# Fitting a nanobody to a greasy patch with charged edges

Where nonpolar side chains lie beside charged ones, a binder must cover the greasy surface without leaving charges or backbone groups cut off from both water and hydrogen-bond partners. The site studied here, on a DUF6431 domain-containing protein from Clostridia, posed this problem with a mix of phenylalanine, methionine, leucine, lysine and arginine.

Target sequence: MIVYHDFNISVEEYENRSKKNDFPTVEQCPHCKSRVRLFRHGFYWRNAIEEKQHRIPILRLKCPSCRNTISLLPTFLLSYFQYTADVIITKLRDIIIDHNIGDYHQLVLFYRKRFLNRLNQIEMFFRDDGFKGTLPKDPKEKATKLLRMILALGKATFLRRYRGHFSYNFMAH

Starting nanobody (VHH): QLQLVESGGGLVQAGGSMRLSCAASRNIEDYVMGWHRQAPGKQRELVAKILFGITLYADSVKGRFTISRDNTKNTVYLQMNSLKVEDTAVYYCAAYDLDTDREYWGQGTQVTVSS

Predicted structure:
């Protein structure tokens, strides 16, 4: 199971700090919901995807209750996943509108879940830009209409207008 | 179905101005409205579109053309200033339905810019 944490530092600084980063304590299991402190279960190493290669340590935590392992990933990895935001919007179209999962379906389903969890923020963006119409009550139909609005605006234009901490929030926790 | 009727085209002198209107048969608030044009022997091209309060323009018309809408009149406008001979085309109103993914087109109105 993966949980994202905002270390509020660059990938270079995270790499330099290595195992000495300020890792949070987790006092509720995200899988079984038990209110227990998860204990450290070692690290594994991976490449971060950026302009230059970085090897970073990922902390593993273990729940003493359900014994599931949790990987604690930095939020900056969402921005450095193998896709640009433009490609992510295209993949969201493929799965939400065209009903085609395609390649890398675990990652696409992750972005679908994040998109569905951000519908209110995306709606507010369009409302602030003058959208006065109605949205479907059903979450899947609401997601479809909002994604069509993004595509009608154009991916580049949407990302330019919804950038900064909004782009960070769309792609990160 | 949604019907679109363009008006306001005609002959205009280079450097002049003209306003096109597109009357819709029903409320257009939830539609992406746009103007396209097709010059003789050329492919149809996007001129401008309006999505709620957001307007977008082709590079060739930026600063000269303005798209607007009046939802109470179900009407979309294209204000064309500083007209050039190259702006001579049939201008089409288009609507995109965000709920059904359908496109609707008007019959077009001729704009002729004389030198």
């Amino acid at each position: 199971m993966i949980v994202y944490h905002d270390f509020n530092i660059s990938v270079e600084e995270y790499e330099n700090r290595s195992k000495k980063n300020d890792f949070p304590t987790v006092e509720q299991c995200p899988h079984c919901k038990s209110r227990v402190r998860l204990f450290r279960h070692g690290f594994y190493w991976r490449n971060a995807i950026e302009e230059k290669q970085h090897r970073i340590p990922i902390l593993r935590l273990k729940c003493p209750s359900c014994r599931n392992t949790i990987s604690l990933l930095p939020t900056f990895l969402l921005s450095y996943f193998q896709y640009t935001a433009d490609v992510i919007i295209t993949k969201l179209r493929d799965i939400i509108i065209d009903h085609n999962i395609g390649d890398y379906h675990q990652l696409v389903l992750f972005y679908r879940k994040r998109f569905l969890n951000r519908l209110n923020q995306i709606e507010m963006f369009f409302r602030d830009d003058g959208f006065k119409g109605t949205l479907p009550k059903d979450p899947k139909e609401k997601a479809t209409k909002l994604l069509r609005m993004i595509l009608a605006l154009g991916k580049a234009t949407f990302l330019r207008r919804y950038r900064g901490h909004f782009s960070y929030n769309f792609m990160a926790h | 179905q949604l019907q679109l009727v363009e008006s306001g085209g005609g002959l205009v002198q280079a450097g002049g101005s003209m306003r096109l209107s597109c009357a819709a048969s029903r409320n257009i608030e939830d539609y992406v409205m746009g103007w396209h044009r097709q010059a003789p022997g050329k492919q149809r091209e996007l001129v401008a579109k309006i999505l709620f309060g957001i307007t977008l323009y082709a590079d060739s018309v930026k600063g000269r053309f303005t798209i607007s809408r009046d939802n109470t009149k179900n009407t979309v406008y294209l204000q064309m200033n500083s007209l050039k001979v190259e702006d001579t085309a049939v201008y089409y109103c288009a609507a995109y339905d965000l709920d059904t993914d359908r496109e609707y087109w008007g019959q077009g109105t001729q704009v002729t810019v004389s030198s």

All structures and outcomes below were computed, by predicting each complex and scoring its interface, and none was checked by experiment. Residues are numbered sequentially along each chain, not by an antibody scheme. Each mutant was made from and compared with the reference, meaning the best design so far, and its changes were kept only if it became the new reference.

## 1. Phe52→Glu and Ile54→Asp

Both changes fell in the binder's CDR2 loop, where Phe52 lay against target Phe126, Gly130, Phe131 and Met149, and Ile54 against target Asp129, Leu153 and Arg161. The mutant was predicted to bind more weakly than the starting design, and it had no reliable pose. Two carboxylates probably suited this largely nonpolar patch poorly, although their effects could not be separated.

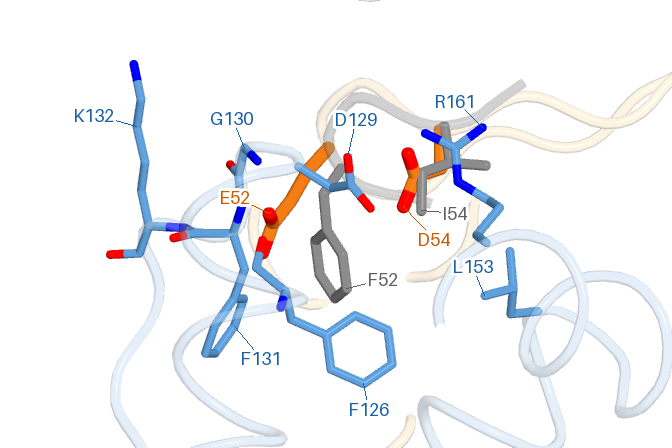
Phe52→Glu and Ile54→Asp laid onto the reference pose near target Phe126, Asp129 and Leu153, with old side chains gray, new ones orange and target residues blue. Each close-up shows one of several predicted models, with close polar atoms joined by dashes; the description keeps to bonds found in a majority of the models.

## 2. Leu98→Glu

In CDR3, Leu98 rested on target Lys145, Arg148 and Met149, and its backbone hydrogen-bonded to Arg148. With glutamate there, predicted affinity fell. The complex could not be modelled with confidence. An acid beside two basic residues looks attractive, but lysine and arginine also have long hydrocarbon stems, and these may have been what leucine used.

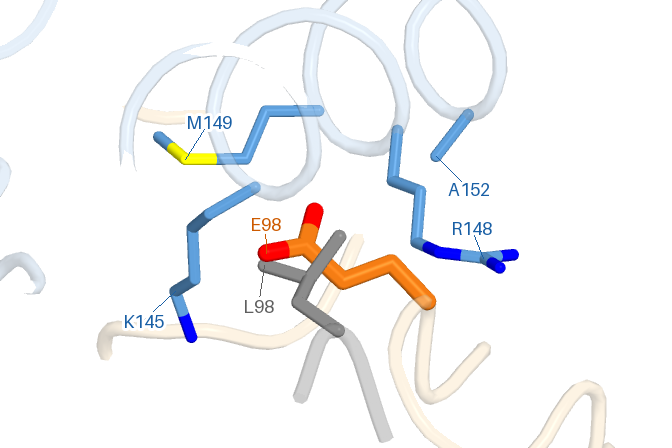
Leu98→Glu beside target Lys145, Arg148, Met149 and Ala152.

## 3. Asp101→Arg

This change reversed the charge of a CDR3 residue that only grazed target Arg148. The mutant was inferior by the score, and its placement was uncertain. Repulsion from Arg148 was a plausible cause, since charges interact without close packing.

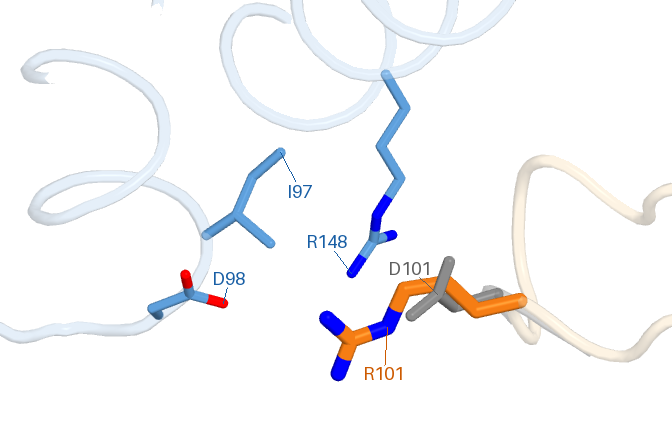
Binder Asp101→Arg with the target's Ile97, Asp98 and Arg148.

## 4. Leu98→Gln

A neutral amide replaced the leucine lying across target Lys145, Arg148 and Met149. Predicted affinity dropped, and no dependable binding mode emerged. Since glutamine and glutamate both lost ground, negative charge alone was unlikely to be the problem; both lacked leucine's branched, nonpolar tip.

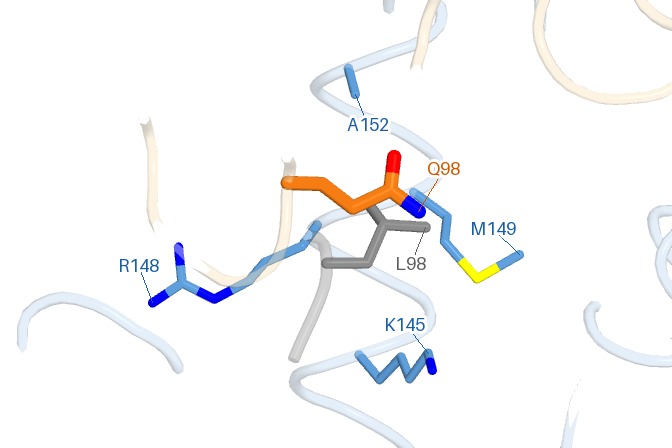
Leu98→Gln among target Lys145, Arg148, Met149 and Ala152.

## 5. Asp30→Tyr and Asp99→Gln

Asp30 in CDR1 lightly brushed target Phe131, Gly133, Thr134 and Lys145. Asp99 in CDR3 formed a salt bridge with Lys145 and a backbone hydrogen bond to target Arg148. Weaker binding was predicted for the double mutant, whose pose remained unresolved. Removing two acids near one lysine may have cost electrostatic attraction, but neither change was tested alone.

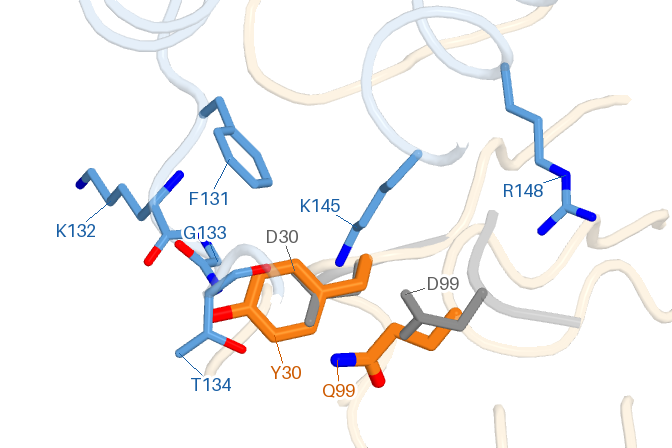
Asp30→Tyr and Asp99→Gln superimposed on the reference pose, near target Thr134, Lys145 and Arg148.

## 6. Glu29→Asp

Glu29 in CDR1 made only glancing contact with target Lys132, and aspartate kept its charge on a chain one carbon shorter. Predicted affinity rose sharply, and this mutant became the reference.

Asp29 now packed against Lys132. Its neighbour Asp30 settled onto target Gly133, hydrogen-bonded to the backbone of Thr134 and sat in a salt bridge with Lys145. The shorter side chain apparently let this stretch of CDR1 seat more closely.

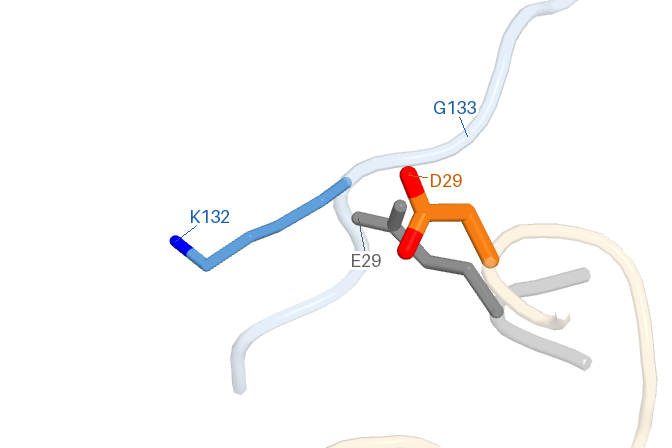
Glu29→Asp next to target Lys132 and Gly133.

## 7. Asp30→Asn and Leu98→Phe

With Asp29 carried forward, one change neutralized Asp30, the partner of target Gly133, Thr134 and Lys145. The other enlarged Leu98, which lay on target Lys145, Arg148 and Met149. The pair proved far inferior by the score and gave no trustworthy pose. A lost salt bridge, an ill-fitting ring or both could have been responsible.

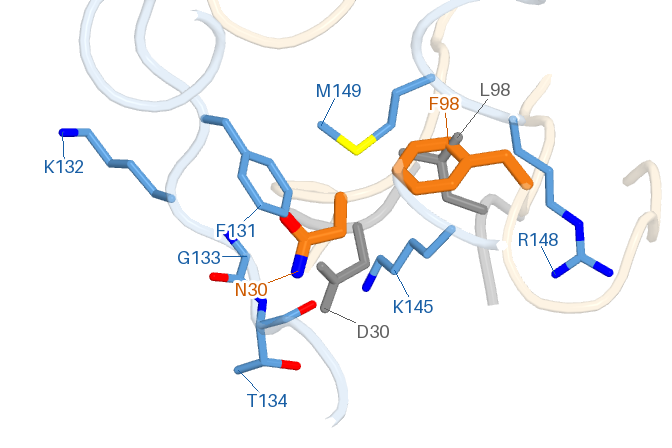
Asp30→Asn and Leu98→Phe placed on the reference pose, with target Gly133, Thr134, Lys145, Arg148 and Met149.

## 8. Leu51→Tyr and Asp99→Asn

Binder Leu51 touched target Ala152 and Leu153, while Asp99 paired with target Lys145. This mutant was predicted to bind much more weakly.

Tyr51 kept leucine's contacts and added a hydrogen bond to the backbone of target Met149. Asn99 retained the backbone bond to target Arg148 but offered Lys145 a hydrogen bond in place of a salt bridge. The lost charge or the bulkier ring may have outweighed the new bonds.

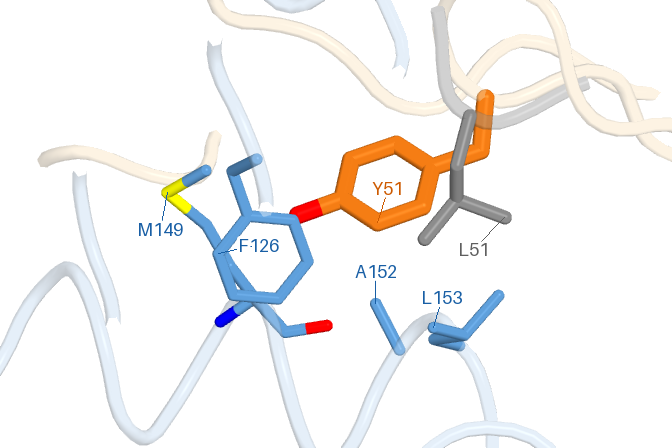
Leu51→Tyr near target Phe126, Met149, Ala152 and Leu153.

## 9. Leu56→Val

Leu56 in CDR2 leaned on target Leu153, and valine shortened its reach. Predicted affinity fell steeply. Val56 only skimmed target Leu153 and Thr157, and over in CDR1, Asp29 and Asp30 lost their hold on target Lys132, Gly133 and Thr134. This suggested that, with the rest of CDR2 as it stood, the smaller residue shifted how the whole binder sat.

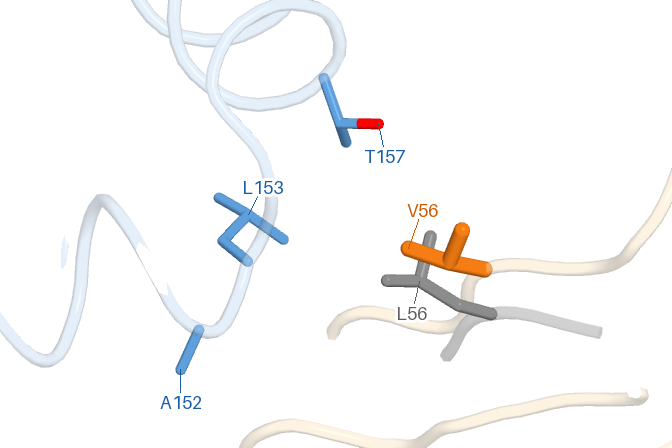
Leu56→Val with target Ala152, Leu153 and Thr157.

## 10. Leu51→Asp

An acid took the place of the leucine facing target Ala152 and Leu153. The result was far inferior by the score, with no convincing arrangement of the complex. Aspartate is costly to strip of water, and these nonpolar side chains probably offered nothing in return.

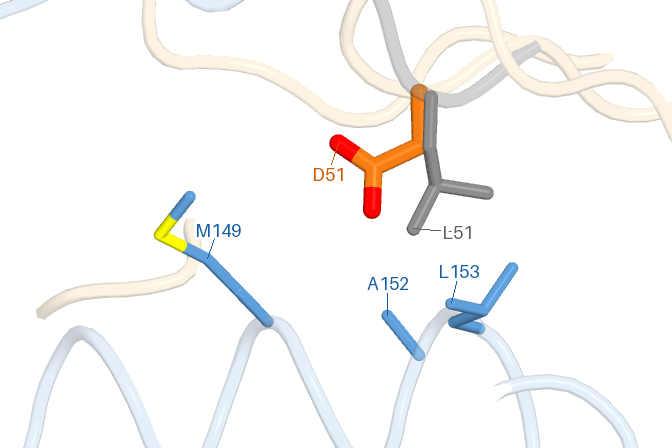
Leu51→Asp overlaid on the reference pose beside target Met149, Ala152 and Leu153.

## 11. Leu98→Tyr

Here a phenol ring replaced the leucine that contacted target Lys145, Arg148 and Met149. The mutant was predicted to bind more weakly.

Tyr98 lay on target Arg148, Met149 and Ala152, without the Lys145 contact or the backbone hydrogen bond. Binder Val32 and Ile54 gained contacts with target Ala152 and Phe125, respectively, but CDR1 lost those with target Lys132, Gly133 and Thr134. The ring seemed to fit only by displacing useful interactions.

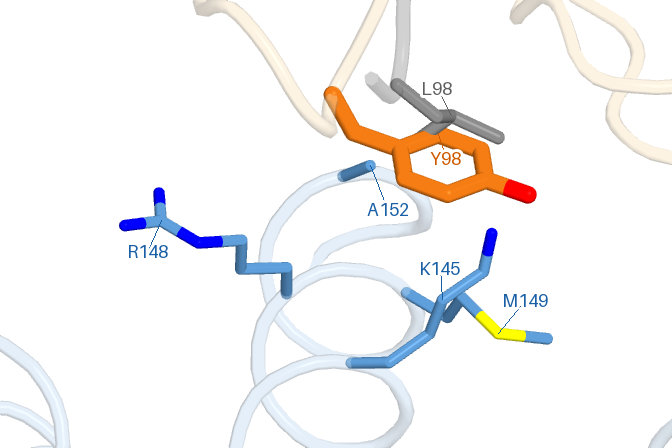
Leu98→Tyr near target Lys145, Arg148, Met149 and Ala152, with the old binder laid onto the new pose.

## 12. Lys49→Phe

Binder Lys49 hydrogen-bonded to the backbone of target Ala152. With phenylalanine in its place, predicted affinity fell a long way, and the nanobody could not be positioned reliably. The likely reason was that a rigid ring with no hydrogen-bond donor could not stand in for a flexible amine.

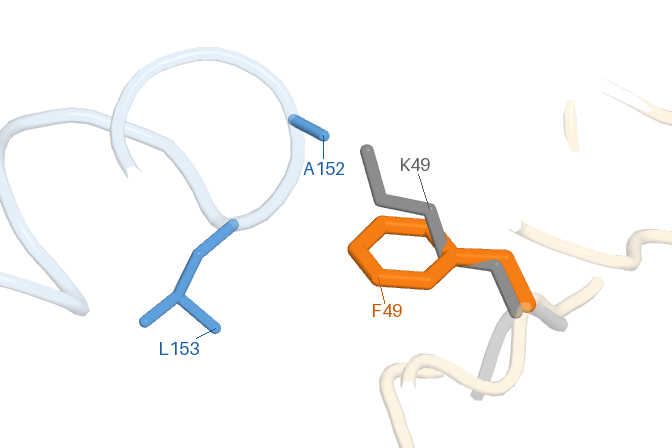
Lys49→Phe beside target Ala152 and Leu153.

## 13. Leu51→Tyr and Phe52→Asn

Two CDR2 neighbours changed together: Leu51, on target Ala152 and Leu153, and Phe52, on target Phe126, Gly130, Phe131 and Met149. Much weaker binding was predicted, and the geometry was too uncertain to read. Added polar groups may have suited the greasy patch poorly. Both mutants containing Tyr51 had fared badly, but neither isolated it.

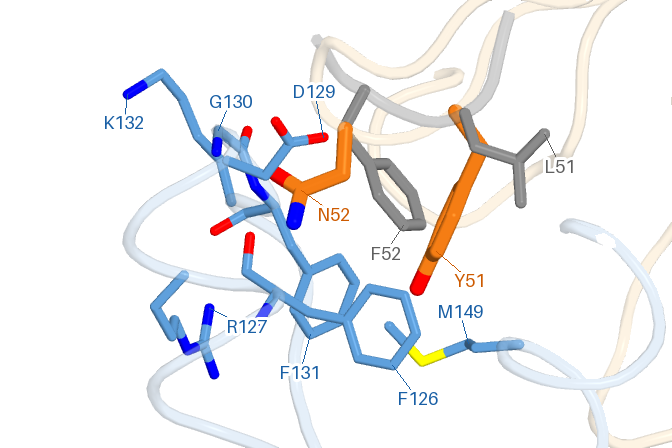
Leu51→Tyr and Phe52→Asn set onto the reference pose, with target Phe126, Gly130, Phe131 and Met149.

## 14. Tyr96→Leu

In the reference, Tyr96 of CDR3 sat at the fringe of target Arg148 and Ala152. Its leucine mutant was inferior by the score. Leu96 stayed in faint contact with Ala152, and binder Asp101 now packed against Arg148. These small differences did not explain the decline.

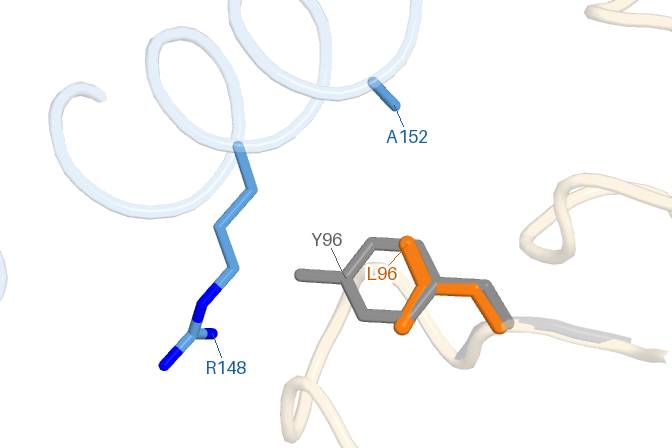
Tyr96→Leu near target Arg148 and Ala152.

## 15. Phe52→Tyr and Asp101→Met

One change added a hydroxyl to the ring lying against target Phe126, Gly130, Phe131 and Met149, and the other removed an acid just within reach of target Arg148. Predicted affinity dropped sharply, and no credible pose was found. Burying the hydroxyl or losing attraction to Arg148 could each have contributed.

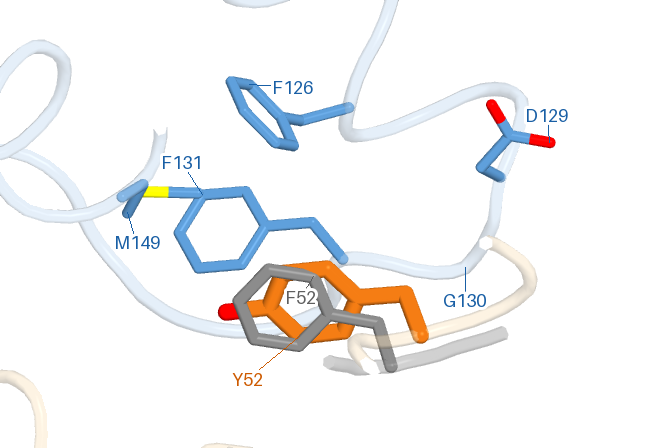
Phe52→Tyr among target Phe126, Asp129, Gly130, Phe131 and Met149.

## 16. Asp30→Glu

This change lengthened the CDR1 acid that engaged target Gly133, Thr134 and Lys145. By the score, the mutant was far inferior.

Glu30 kept the Gly133 contact, the hydrogen bond and the salt bridge. However, neither it nor binder Leu98 still packed against Lys145, and Asp29 lost its packing with target Lys132. The extra carbon probably preserved the polar bonds at the expense of the surrounding fit.

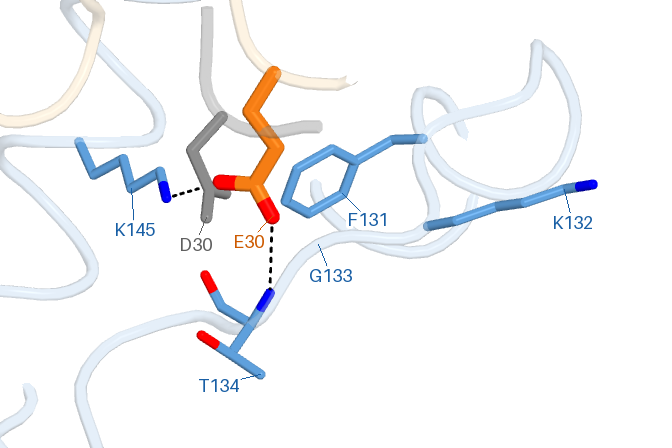
Asp30→Glu with target Lys132, Gly133, Thr134 and Lys145.

## 17. Phe52→Gly and Leu56→Val

Glycine removed the ring that covered target Phe126, Gly130, Phe131 and Met149, while valine trimmed the side chain on target Leu153. The mutant was predicted to bind more tightly and became the reference, with both changes carried forward.

Gly52 and Val56 made only marginal contacts. Binder Leu51, however, left target Ala152 and packed against Phe126, Phe131 and Met149, taking over much of the ring's former surface. Glycine plausibly gave it the room or backbone freedom to do so. Because Leu56→Val alone had been strongly unfavorable, the gain seemed to depend on Gly52, either by itself or together with valine.

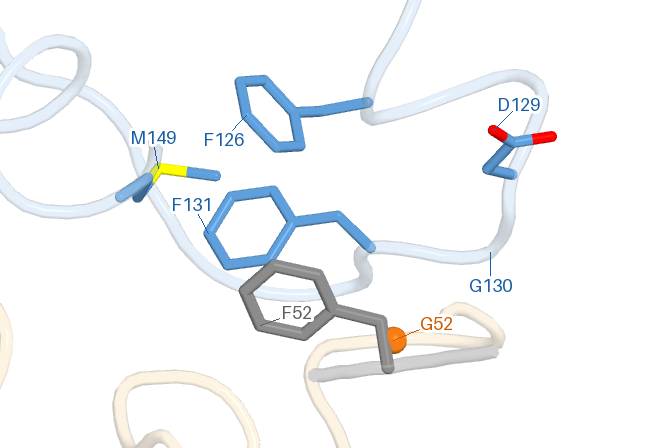
Phe52→Gly beside target Phe126, Asp129, Gly130, Phe131 and Met149.

## 18. Leu98→Glu

The change from mutant 2 recurred in the new reference, where Leu98 still lay on target Lys145, Arg148 and Met149. Predicted affinity fell heavily, and the model settled on no firm pose. The rearranged CDR2 had apparently not relaxed the preference for leucine here.

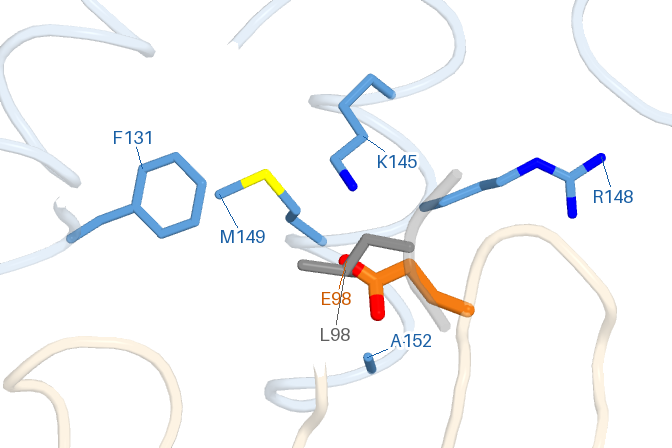
Leu98→Glu with target Phe131, Lys145, Arg148, Met149 and Ala152.

## The best design

Mutant 17 was the best overall, combining Glu29→Asp, Phe52→Gly and Leu56→Val. It was far superior to the starting design by the score, and its interface was predicted with confidence.

Final sequence: QLQLVESGGGLVQAGGSMRLSCAASRNIDDYVMGWHRQAPGKQRELVAKILGGITVYADSVKGRFTISRDNTKNTVYLQMNSLKVEDTAVYYCAAYDLDTDREYWGQGTQVTVSS

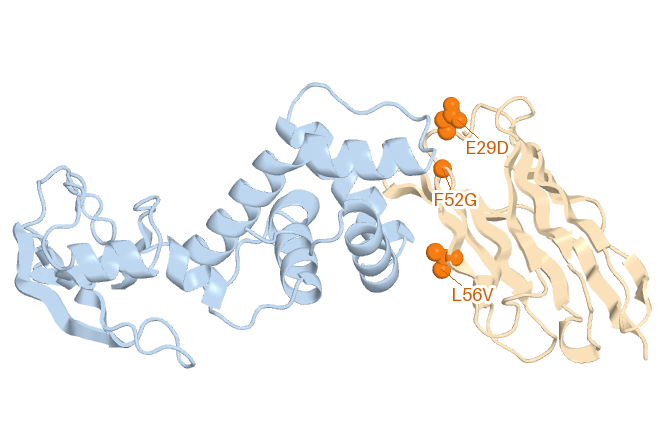
The whole final complex, with the target pale blue, the binder pale orange and the side chains that differ from the start as orange spheres.

## What this target wants from a binder

The predictions favored aliphatic side chains on the nonpolar surface: binder Leu51 against target Phe126, Phe131 and Met149, Ile54 against target Phe125, Phe126 and Leu153, and Leu98 across target Lys145, Arg148 and Met149. Glycine at binder position 52 accompanied the best arrangement, and Val56 was favored only alongside it. At position 96, tyrosine was preferred to leucine.

Around this core, they favored short acids, with Asp29 against target Lys132, and Asp30 and Asp99 both paired with target Lys145. Binder Asp30, Lys49 and Gly53 supplied hydrogen bonds to the target backbone at Thr134, Ala152 and Asp129, respectively.

They disfavored an acid at binder position 51, polar or aromatic residues at 98, the longer glutamate at 29 or 30, phenylalanine at 49 and arginine at 101. Mutants that removed the charge at 30 or 99, or put a polar group at 52 or 54, also lost predicted affinity, though always with a second change present.